Scientist: The target is a DUF2935 domain-containing protein from Eubacteriales, possibly just one domain of it. The site lies on its helices, and the binder is a nanobody, with each chain numbered sequentially.

The target sequence is: MYCYTYLPSLECGLRELILWSEISSQHPVFFINVAQCLNLNLTPQIVADLNRMKNCFNSINNEARPLLSLLTYQNHIDYSLAHSTSQLMQQFLHYDQELLAFIQHLKAYGQNQPVWQTLVSHIENEQIYMYRLISTLREQIFQSQQPPNMMPPKPP

The starting binder is: QVQLVESGGGLVQAGGSLRLSCAASGFNASRHSPHWYRQAPGKEREWVAAIYTFFGREHYADSVKGRFTISRDNAKNTVYLQMNSLKPEDTAVYYCNVIATDTSNDIEHYWGQGTQVTVSA

Predicted starting complex, target first:
């Protein structure tokens, strides 16, 4: 698998981050639209938070795309490119974890709606998969390439 | 290892107040989204309140909105639930919960043992 050599591994990691941040930005939209079609009464605050989550994942996607373009153009890795990529991956993991926590509340809204329960469970499983994938890729790519304690994870 | 310990429960008259605490160890609670749940006898566990740290929102169940406030003290690694204007229907065991990563990069739910709140008429 070409993701295990340094430059191809960083490119592979950025391509995965772009893909899964796009998918993760769509999941809040699916919740809103399907709830509306099923006449489930999501509160205005829940809808606002789902739209915020969409925008958070879109922001990661929008920041990752230029990094991939720069990496492929210059065909080498400098510290700034590696650091920015690692920070975006950590930010994704924080948002993913928080979306998974939020999903527990969404399960209560359609207890007798099998379409809703199937959707929520499917999206939960995909977010669990992405978490393990992005976490593992970040460890594999950056174990030997960044000094310890150079990647603070917390966005404000 | 992740541990959550609730305290501060007790017996209180209707209209009174209590503050519950959830002491966290084995992880940094300021980087997680803590939740409070409650379970009355013979009923299913119900969600009460949450802090969504990275999305920047607190959420409350409709039944407690305006009466309960979730907060945290990062220096003490502790989450609080301030409960005001208590009603007999608030009688339950209160649990705190967090989703955290174990050592294998898997996401797990962690629960405390709970603390009893009893509201008398």
């Amino acid at each position: 698998m070409y993701c295990y050599t340094y430059l191809p591994s960083l490119e592979c990691g950025l391509r995965e981050l772009i893909l899964w941040s796009e998918i993760s930005s769509q999941h809040p939209v699916f919740f809103i639209n399907v709830a509306q079609c099923l006449n489930l009464n999501l509160t205005p605050q829940i809808v606002a938070d789902l739209n915020r989550m969409k925008n958070c994942f879109n922001s990661i996607n929008n920041e990752a795309r230029p990094l991939l373009s720069l990496l492929t153009y210059q065909n080498h890795i400098d510290y700034s490119l590696a650091h920015s990529t690692s920070q975006l991956m950590q930010q994704f993991l924080h948002y993913d974890q928080e979306l998974l926590a939020f999903i527990q509340h969404l399960k209560a809204y359609g207890q007798n709606q099998p379409v809703w329960q199937t959707l929520v469970s499917h999206i939960e499983n995909e977010q669990i998969y992405m978490y393990r994938l992005i976490s593992t890729l970040r460890e594999q790519i950056f174990q030997s390439q960044q000094p310890p304690n150079m990647m603070p994870p917390k966005p404000p | 290892q992740v541990q959550l310990v609730e305290s501060g429960g007790g017996l209180v008259q209707a209209g009174g107040s209590l503050r519950l605490s959830c002491a966290a160890s084995g992880f940094n609670a300021s980087r997680h989204s803590p939740h409070w749940y409650r379970q009355a006898p013979g009923k299913e566990r119900e969600w009460v309140a949450a802090i969504y740290t990275f999305f920047g929102r607190e959420h409350y169940a409709d039944s407690v909105k305006g009466r309960f406030t979730i907060s945290r003290d990062n220096a003490k690694n502790t989450v609080y639930l301030q409960m005001n204007s208590l009603k007999p229907e608030d009688t339950a065991v209160y649990y705190c919960n967090v989703i955290a990563t174990d050592t294998s990069n898997d996401i797990e739910h962690y629960w405390g043992q709970g603390t009893q709140v009893t509201v008398s008429a």

How do they meet?

Colleague: Every structure and binding effect here is computed, not measured. The binder's CDR2 loop sits around target E98, with CDR1 alongside, while CDR3 reaches from target Q97 to Y131 and E139. Each candidate is made from the best design so far, the incumbent, and compared with it. Mutations carry forward only when a candidate replaces it.

Scientist: Say we engineer F to Y at position 55 into the binder. Gain, loss, or no real change in binding?

Colleague: A large predicted loss. In CDR2, F55 rests against target M53, C56, Y95 and E98. With tyrosine, no reliable binding arrangement emerges, perhaps because its hydroxyl is hard to bury in that partly greasy spot.

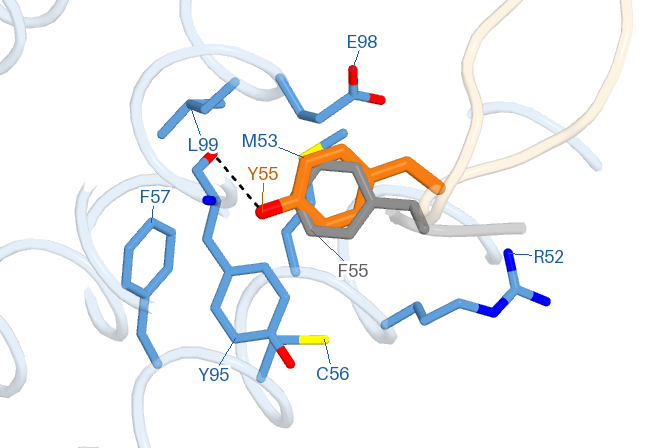
F to Y at position 55 near target M53, C56 and Y95, with the old side chain gray, the new orange and target residues blue. Dashes in these pictures mark polar contacts in a single prediction; a bond that most other predictions lack is treated as absent in the text.

Scientist: Is binding impaired by S to L at position 104?

Colleague: No, predicted binding is preserved, and the incumbent stays. Neither side chain at this CDR3 position keeps contact with the target, so leucine presumably has nothing to grip.

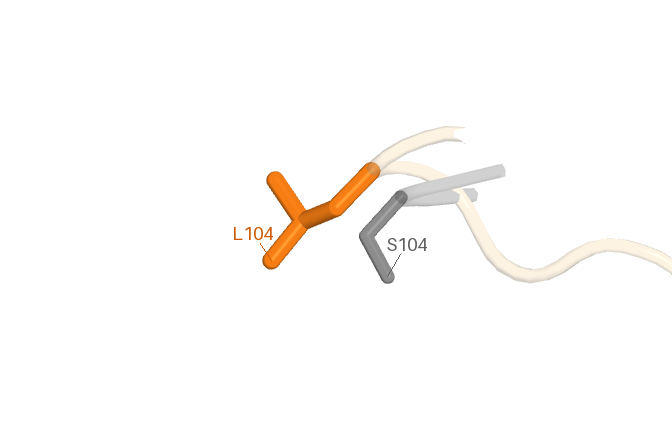
S to L at position 104, with no target residue close enough to draw.

Scientist: Can I to W at position 99 be regarded as beneficial for engaging the target?

Colleague: Yes, it is predicted to be beneficial, and this candidate becomes the incumbent. In CDR3, I99 touches target Q97, L100 and A101. Tryptophan gives up Q97, including a backbone hydrogen bond, but reaches target I128 and hydrogen-bonds to the L100 backbone. Its broad ring system seems to span a gap that isoleucine cannot.

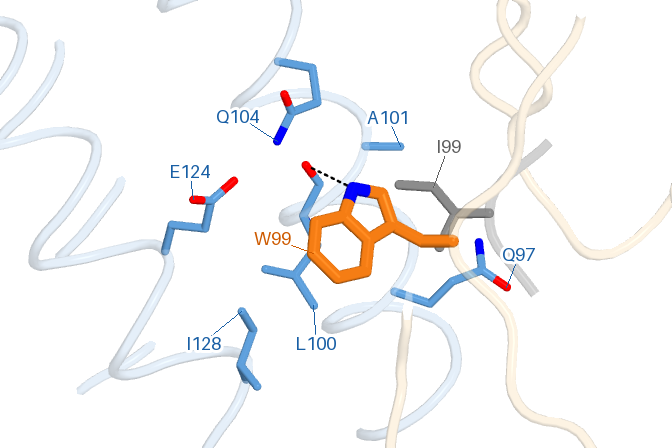
I to W at position 99, near target L100, A101 and I128.

Scientist: Say we combine H to W at position 35 with W to V at position 99. Gain, loss, or no real change?

Colleague: A large computed loss. In CDR1, W35 reaches target F102 and H105 but lacks histidine's hydrogen bond to the A101 backbone. Binder V99 loses target I128 and the bond to L100. That plausibly undoes the earlier gain, though either mutation could be responsible.

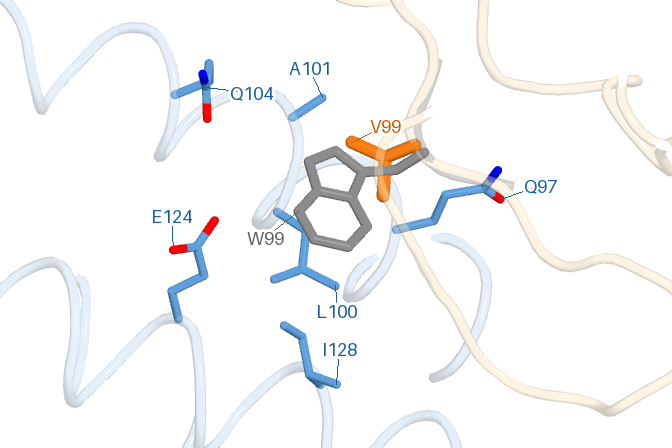
W to V at position 99, near target L100, A101 and I128.

Scientist: Is binding impaired by Y to F at position 52 together with F to I at position 54?

Colleague: Not at all; predicted binding is enhanced, and both CDR2 mutations join the incumbent. Binder F52 stays against target A101 and F102, trading E98 for H105. Binder I54 keeps target Y95 and E98, trading H94 for M53. Binder H35 and Y37 also gain hydrogen bonds to target Q104. Smaller side chains may let the binder settle differently, but neither mutation can take the credit alone.

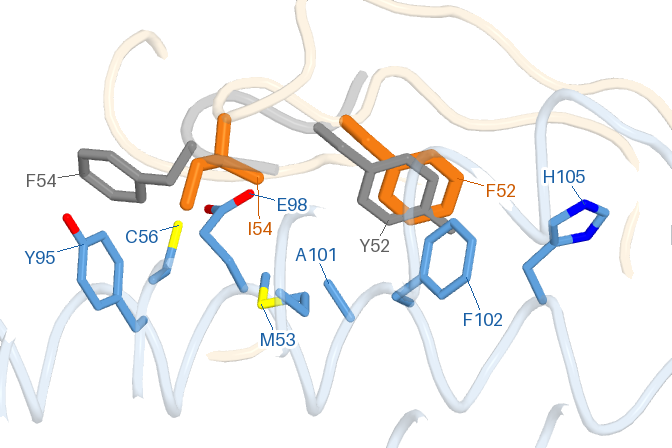
Y to F at position 52 and F to I at position 54, near target M53, E98 and F102.

Scientist: Can H to N at position 35 be considered beneficial?

Colleague: No, it is inconsequential in the predictions, so H35 stays. Histidine hydrogen-bonds to target A101 and Q104, which asparagine only grazes. New packing by binder W47 and H59 may compensate.

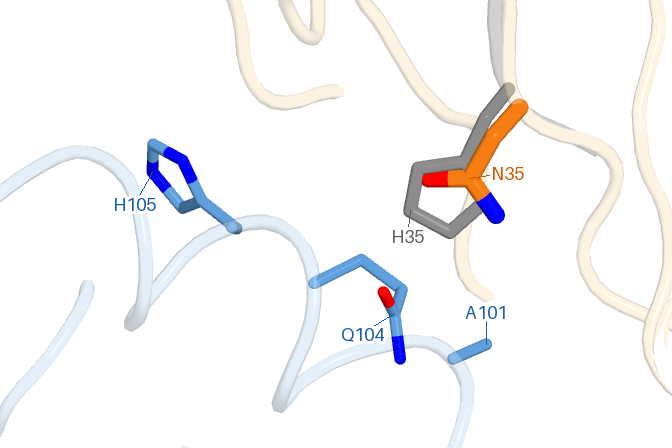
H to N at position 35, near target A101, Q104 and H105.

Scientist: Suppose we introduce F to P at position 52 and F to Y at position 55. Gain, loss, or no real change?

Colleague: A large predicted loss, with no dependable placement of the binder. In the incumbent, both rings touch target F102, and F55 also meets target D49, R52 and M53. Proline could distort the loop, but tyrosine at 55 fares badly alone in the starting design and may be explanation enough.

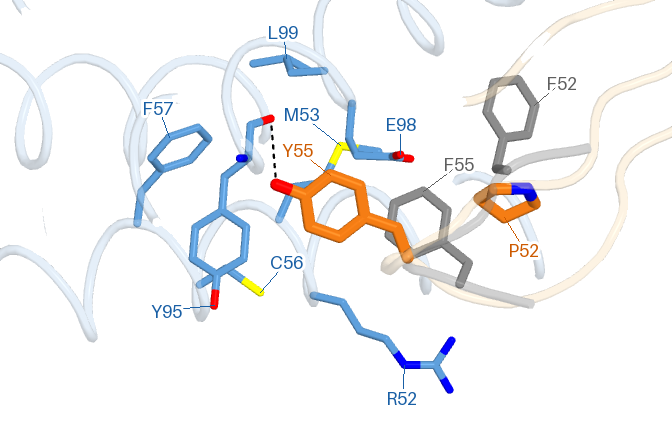
F to P at position 52 and F to Y at position 55, near target R52, M53 and E98.

Scientist: Is binding impaired by A to S at position 100?

Colleague: Yes, severely in the predictions, which yield no trustworthy complex. This CDR3 alanine only brushes target Q97, so its contacts don't explain the result.

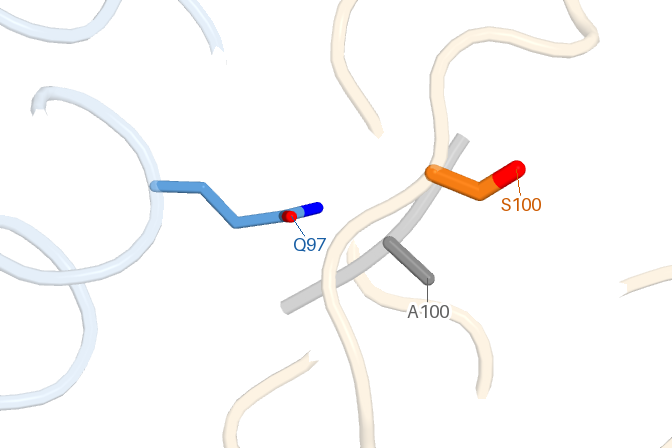
A to S at position 100, near target Q97.

Scientist: Can T to V at position 53 be regarded as beneficial?

Colleague: No, it is predicted to be detrimental. In CDR2, threonine grazes target E98, and valine grazes H94 and E98. Elsewhere, binder H35 and Y37 lose their hydrogen bonds to target Q104. The hydroxyl might help shape the loop, but the local contacts explain little.

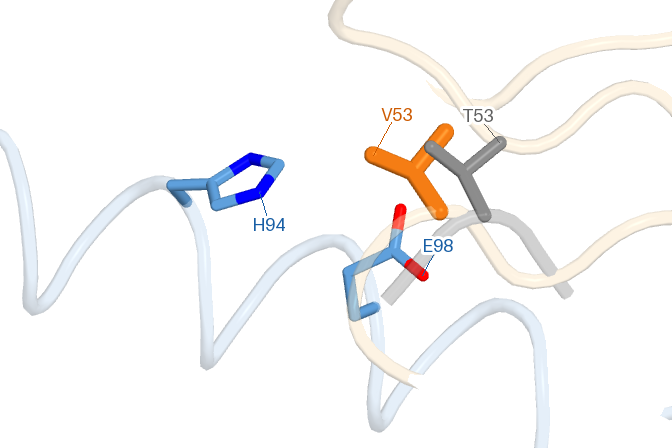
T to V at position 53, near target H94 and E98.

Scientist: Say we engineer H to G at position 32. Gain, loss, or no real change?

Colleague: A modelled loss. In CDR1, H32 lies against target Q97 and hydrogen-bonds to it. Glycine hardly reaches it, and binder R31 loses its backbone bond there too. Removing the side chain probably costs both contact and loop rigidity.

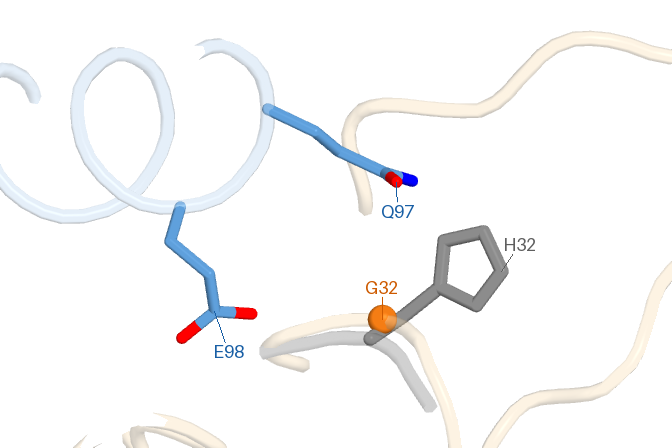
H to G at position 32, near target Q97 and E98.

Scientist: Is binding impaired by F to L at position 55?

Colleague: Not at all; predicted binding is greatly enhanced, making this the incumbent. Leucine keeps the ring's contacts with target D49, R52, M53 and F102, adds packing against E98, and gains backbone hydrogen bonds to R52 and E98. A smaller hydrophobic side chain apparently fills the space while letting the loop backbone approach.

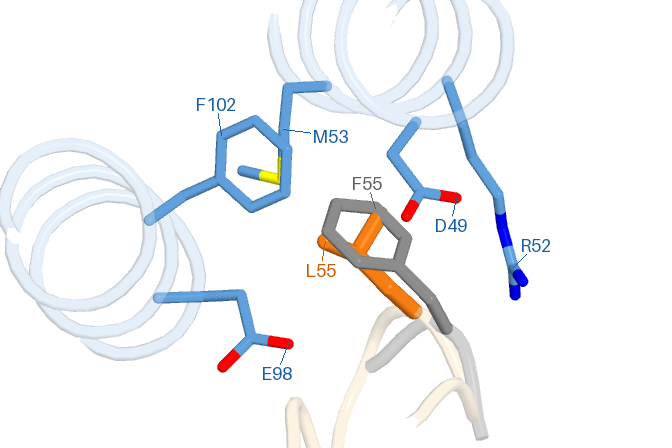
F to L at position 55, near target R52, M53, E98 and F102.

Scientist: Can H to T at position 35 be called beneficial?

Colleague: No, its computed effect is inconsequential, and the incumbent stands. Threonine loses histidine's contacts with target A101 and Q104, and binder Y37, N97 and W99 stop hydrogen-bonding to Q104. That network seems to add little, perhaps because water can satisfy the same groups.

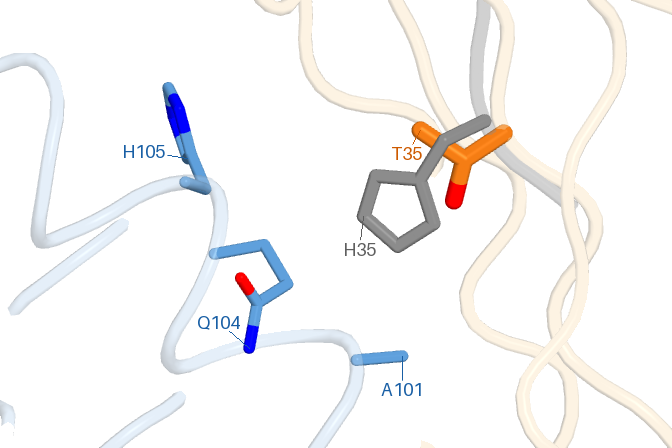
H to T at position 35, near target A101, Q104 and H105.

Scientist: Suppose we make N to A at position 105. Gain, loss, or no real change?

Colleague: A predicted loss. In CDR3, N105 hydrogen-bonds to target S135, T136 and E139. Alanine merely skims that helix, and its methyl group cannot make such bonds, which likely explains the cost.

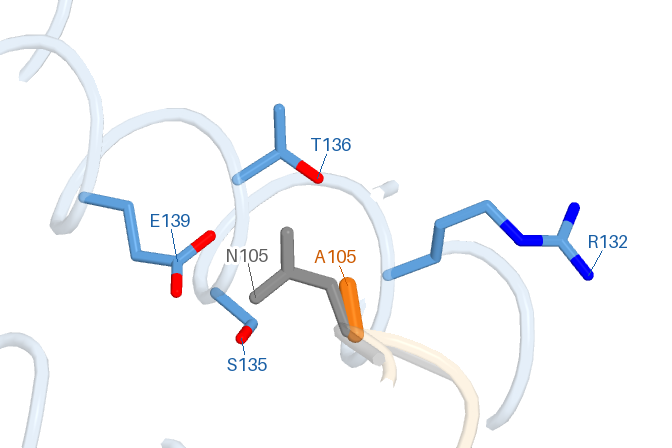
N to A at position 105, near target S135, T136 and E139.

Scientist: Is binding impaired by I to V at position 54?

Colleague: No, it's expected to be preserved, and I54 stays. Both residues nestle against target H94, Y95 and E98, with backbone hydrogen bonds to target R52 and E98. Isoleucine's extra carbon appears dispensable.

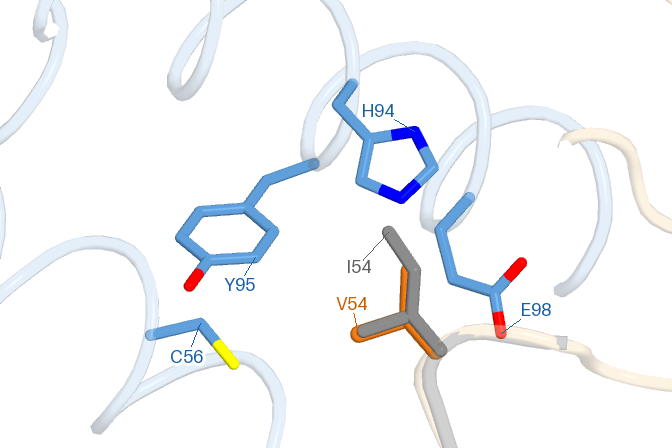
I to V at position 54, near target H94, Y95 and E98.

Scientist: Can R to S at position 31 be regarded as beneficial?

Colleague: No, it is predicted to be inconsequential and isn't carried forward. Either residue at this CDR1 position bonds to target Q97 through the backbone, so the side chain probably matters little.

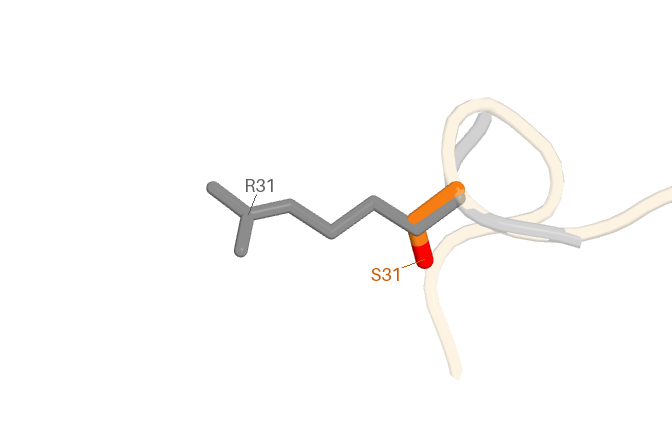
R to S at position 31, with no target residue drawn.

Scientist: Say we pair S to D at position 33 with L to I at position 55. Gain, loss, or no real change?

Colleague: A large computed loss. In CDR1, S33 hydrogen-bonds to target E98, whereas aspartate sets a like charge beside it. Binder I55 also loses leucine's packing and backbone bond with target R52. Repulsion and altered branching are both plausible causes, and this candidate can't separate them.

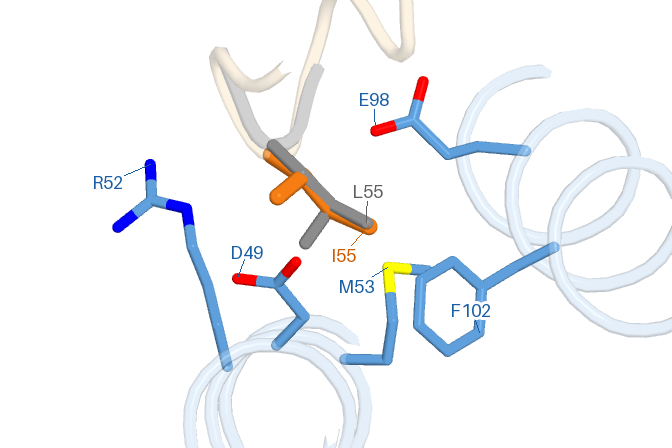
L to I at position 55, near target R52, M53 and E98.

Scientist: Is binding impaired by W to S at position 99 plus D to I at position 106?

Colleague: Yes, predicted binding is badly impaired. Serine gains a backbone bond to target Q97 but abandons tryptophan's contacts with target L100, A101, Q104, E124 and I128. Further along CDR3, I106 still touches target R132 but lacks aspartate's salt bridge. Either loss could matter.

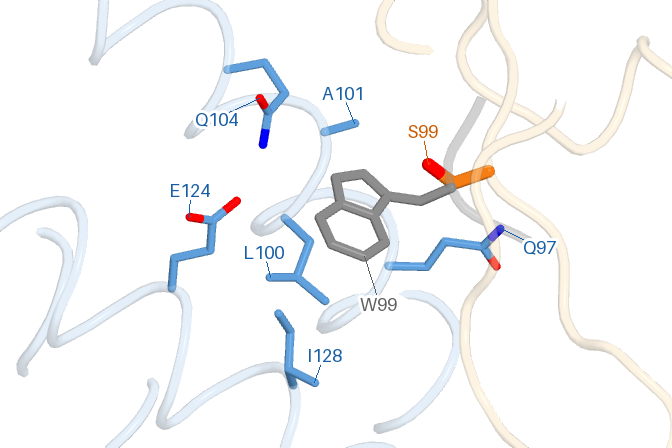
W to S at position 99, near target Q97, L100 and I128.

Scientist: Can T to W at position 101, with I to S at position 107, be considered beneficial?

Colleague: No, this CDR3 pair is predicted to be strongly detrimental. Tryptophan keeps threonine's contact with target Y131 and adds L100 and I128. Serine, however, surrenders isoleucine's packing against those same residues and Q97, only brushing target R132. The new ring may be a poor substitute for that packing, though neither mutation is isolated.

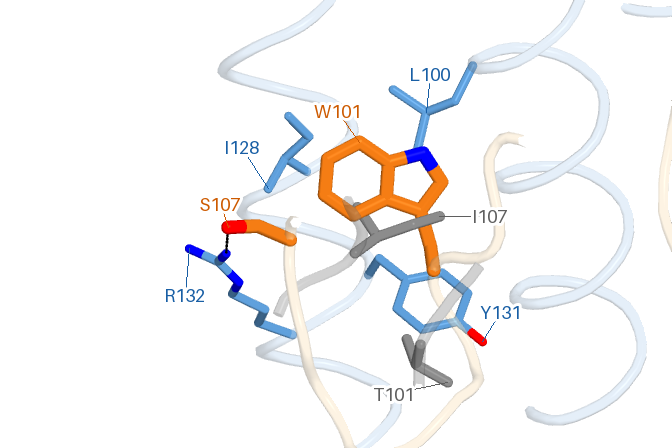
T to W at position 101 and I to S at position 107, near target L100, I128 and Y131, with the old binder laid onto the new pose.

Scientist: Which design is best overall?

Colleague: The one carrying Y to F at position 52, F to I at position 54, F to L at position 55 and I to W at position 99. It is predicted to bind far better than the start, with a confidently modelled interface.

Its sequence is: QVQLVESGGGLVQAGGSLRLSCAASGFNASRHSPHWYRQAPGKEREWVAAIFTILGREHYADSVKGRFTISRDNAKNTVYLQMNSLKPEDTAVYYCNVWATDTSNDIEHYWGQGTQVTVSA

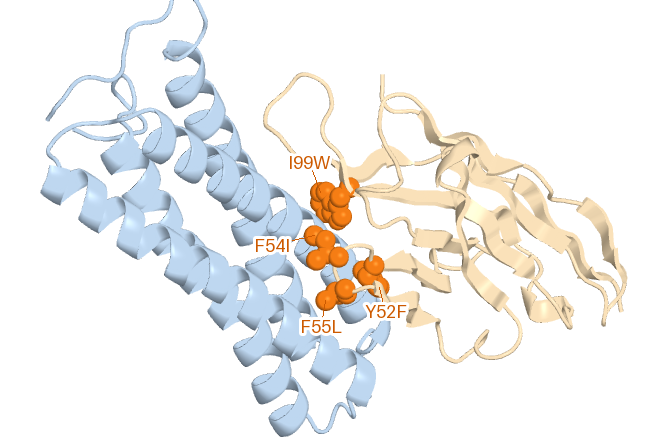
The final complex, with the target pale blue, the binder pale orange and side chains that differ from the start as orange spheres.

Scientist: So what does this target want from a binder?

Colleague: The predictions favor hydrophobic anchors of the right size. In CDR2, that means leucine at 55 against target M53 and F102, alongside phenylalanine at 52 and isoleucine or valine at 54. In CDR3, it means tryptophan at 99 spanning target L100 and I128, probably supported by binder I107.

Around those, they favor polar partners: binder H32 for target Q97, and binder N105 for target S135, T136 and E139. Binder S33 facing target E98 and binder D106 facing target R132 also look useful, though that evidence comes from paired mutations. Binder positions 31 and 104 appear tolerant, and 35 accepts smaller polar residues.

The predictions disfavor tyrosine at binder position 55, glycine at 32, alanine at 105 and, more tentatively, a negative charge beside target E98. They also favor keeping binder T53 and A100, where even small changes prove costly despite scant contact with the target.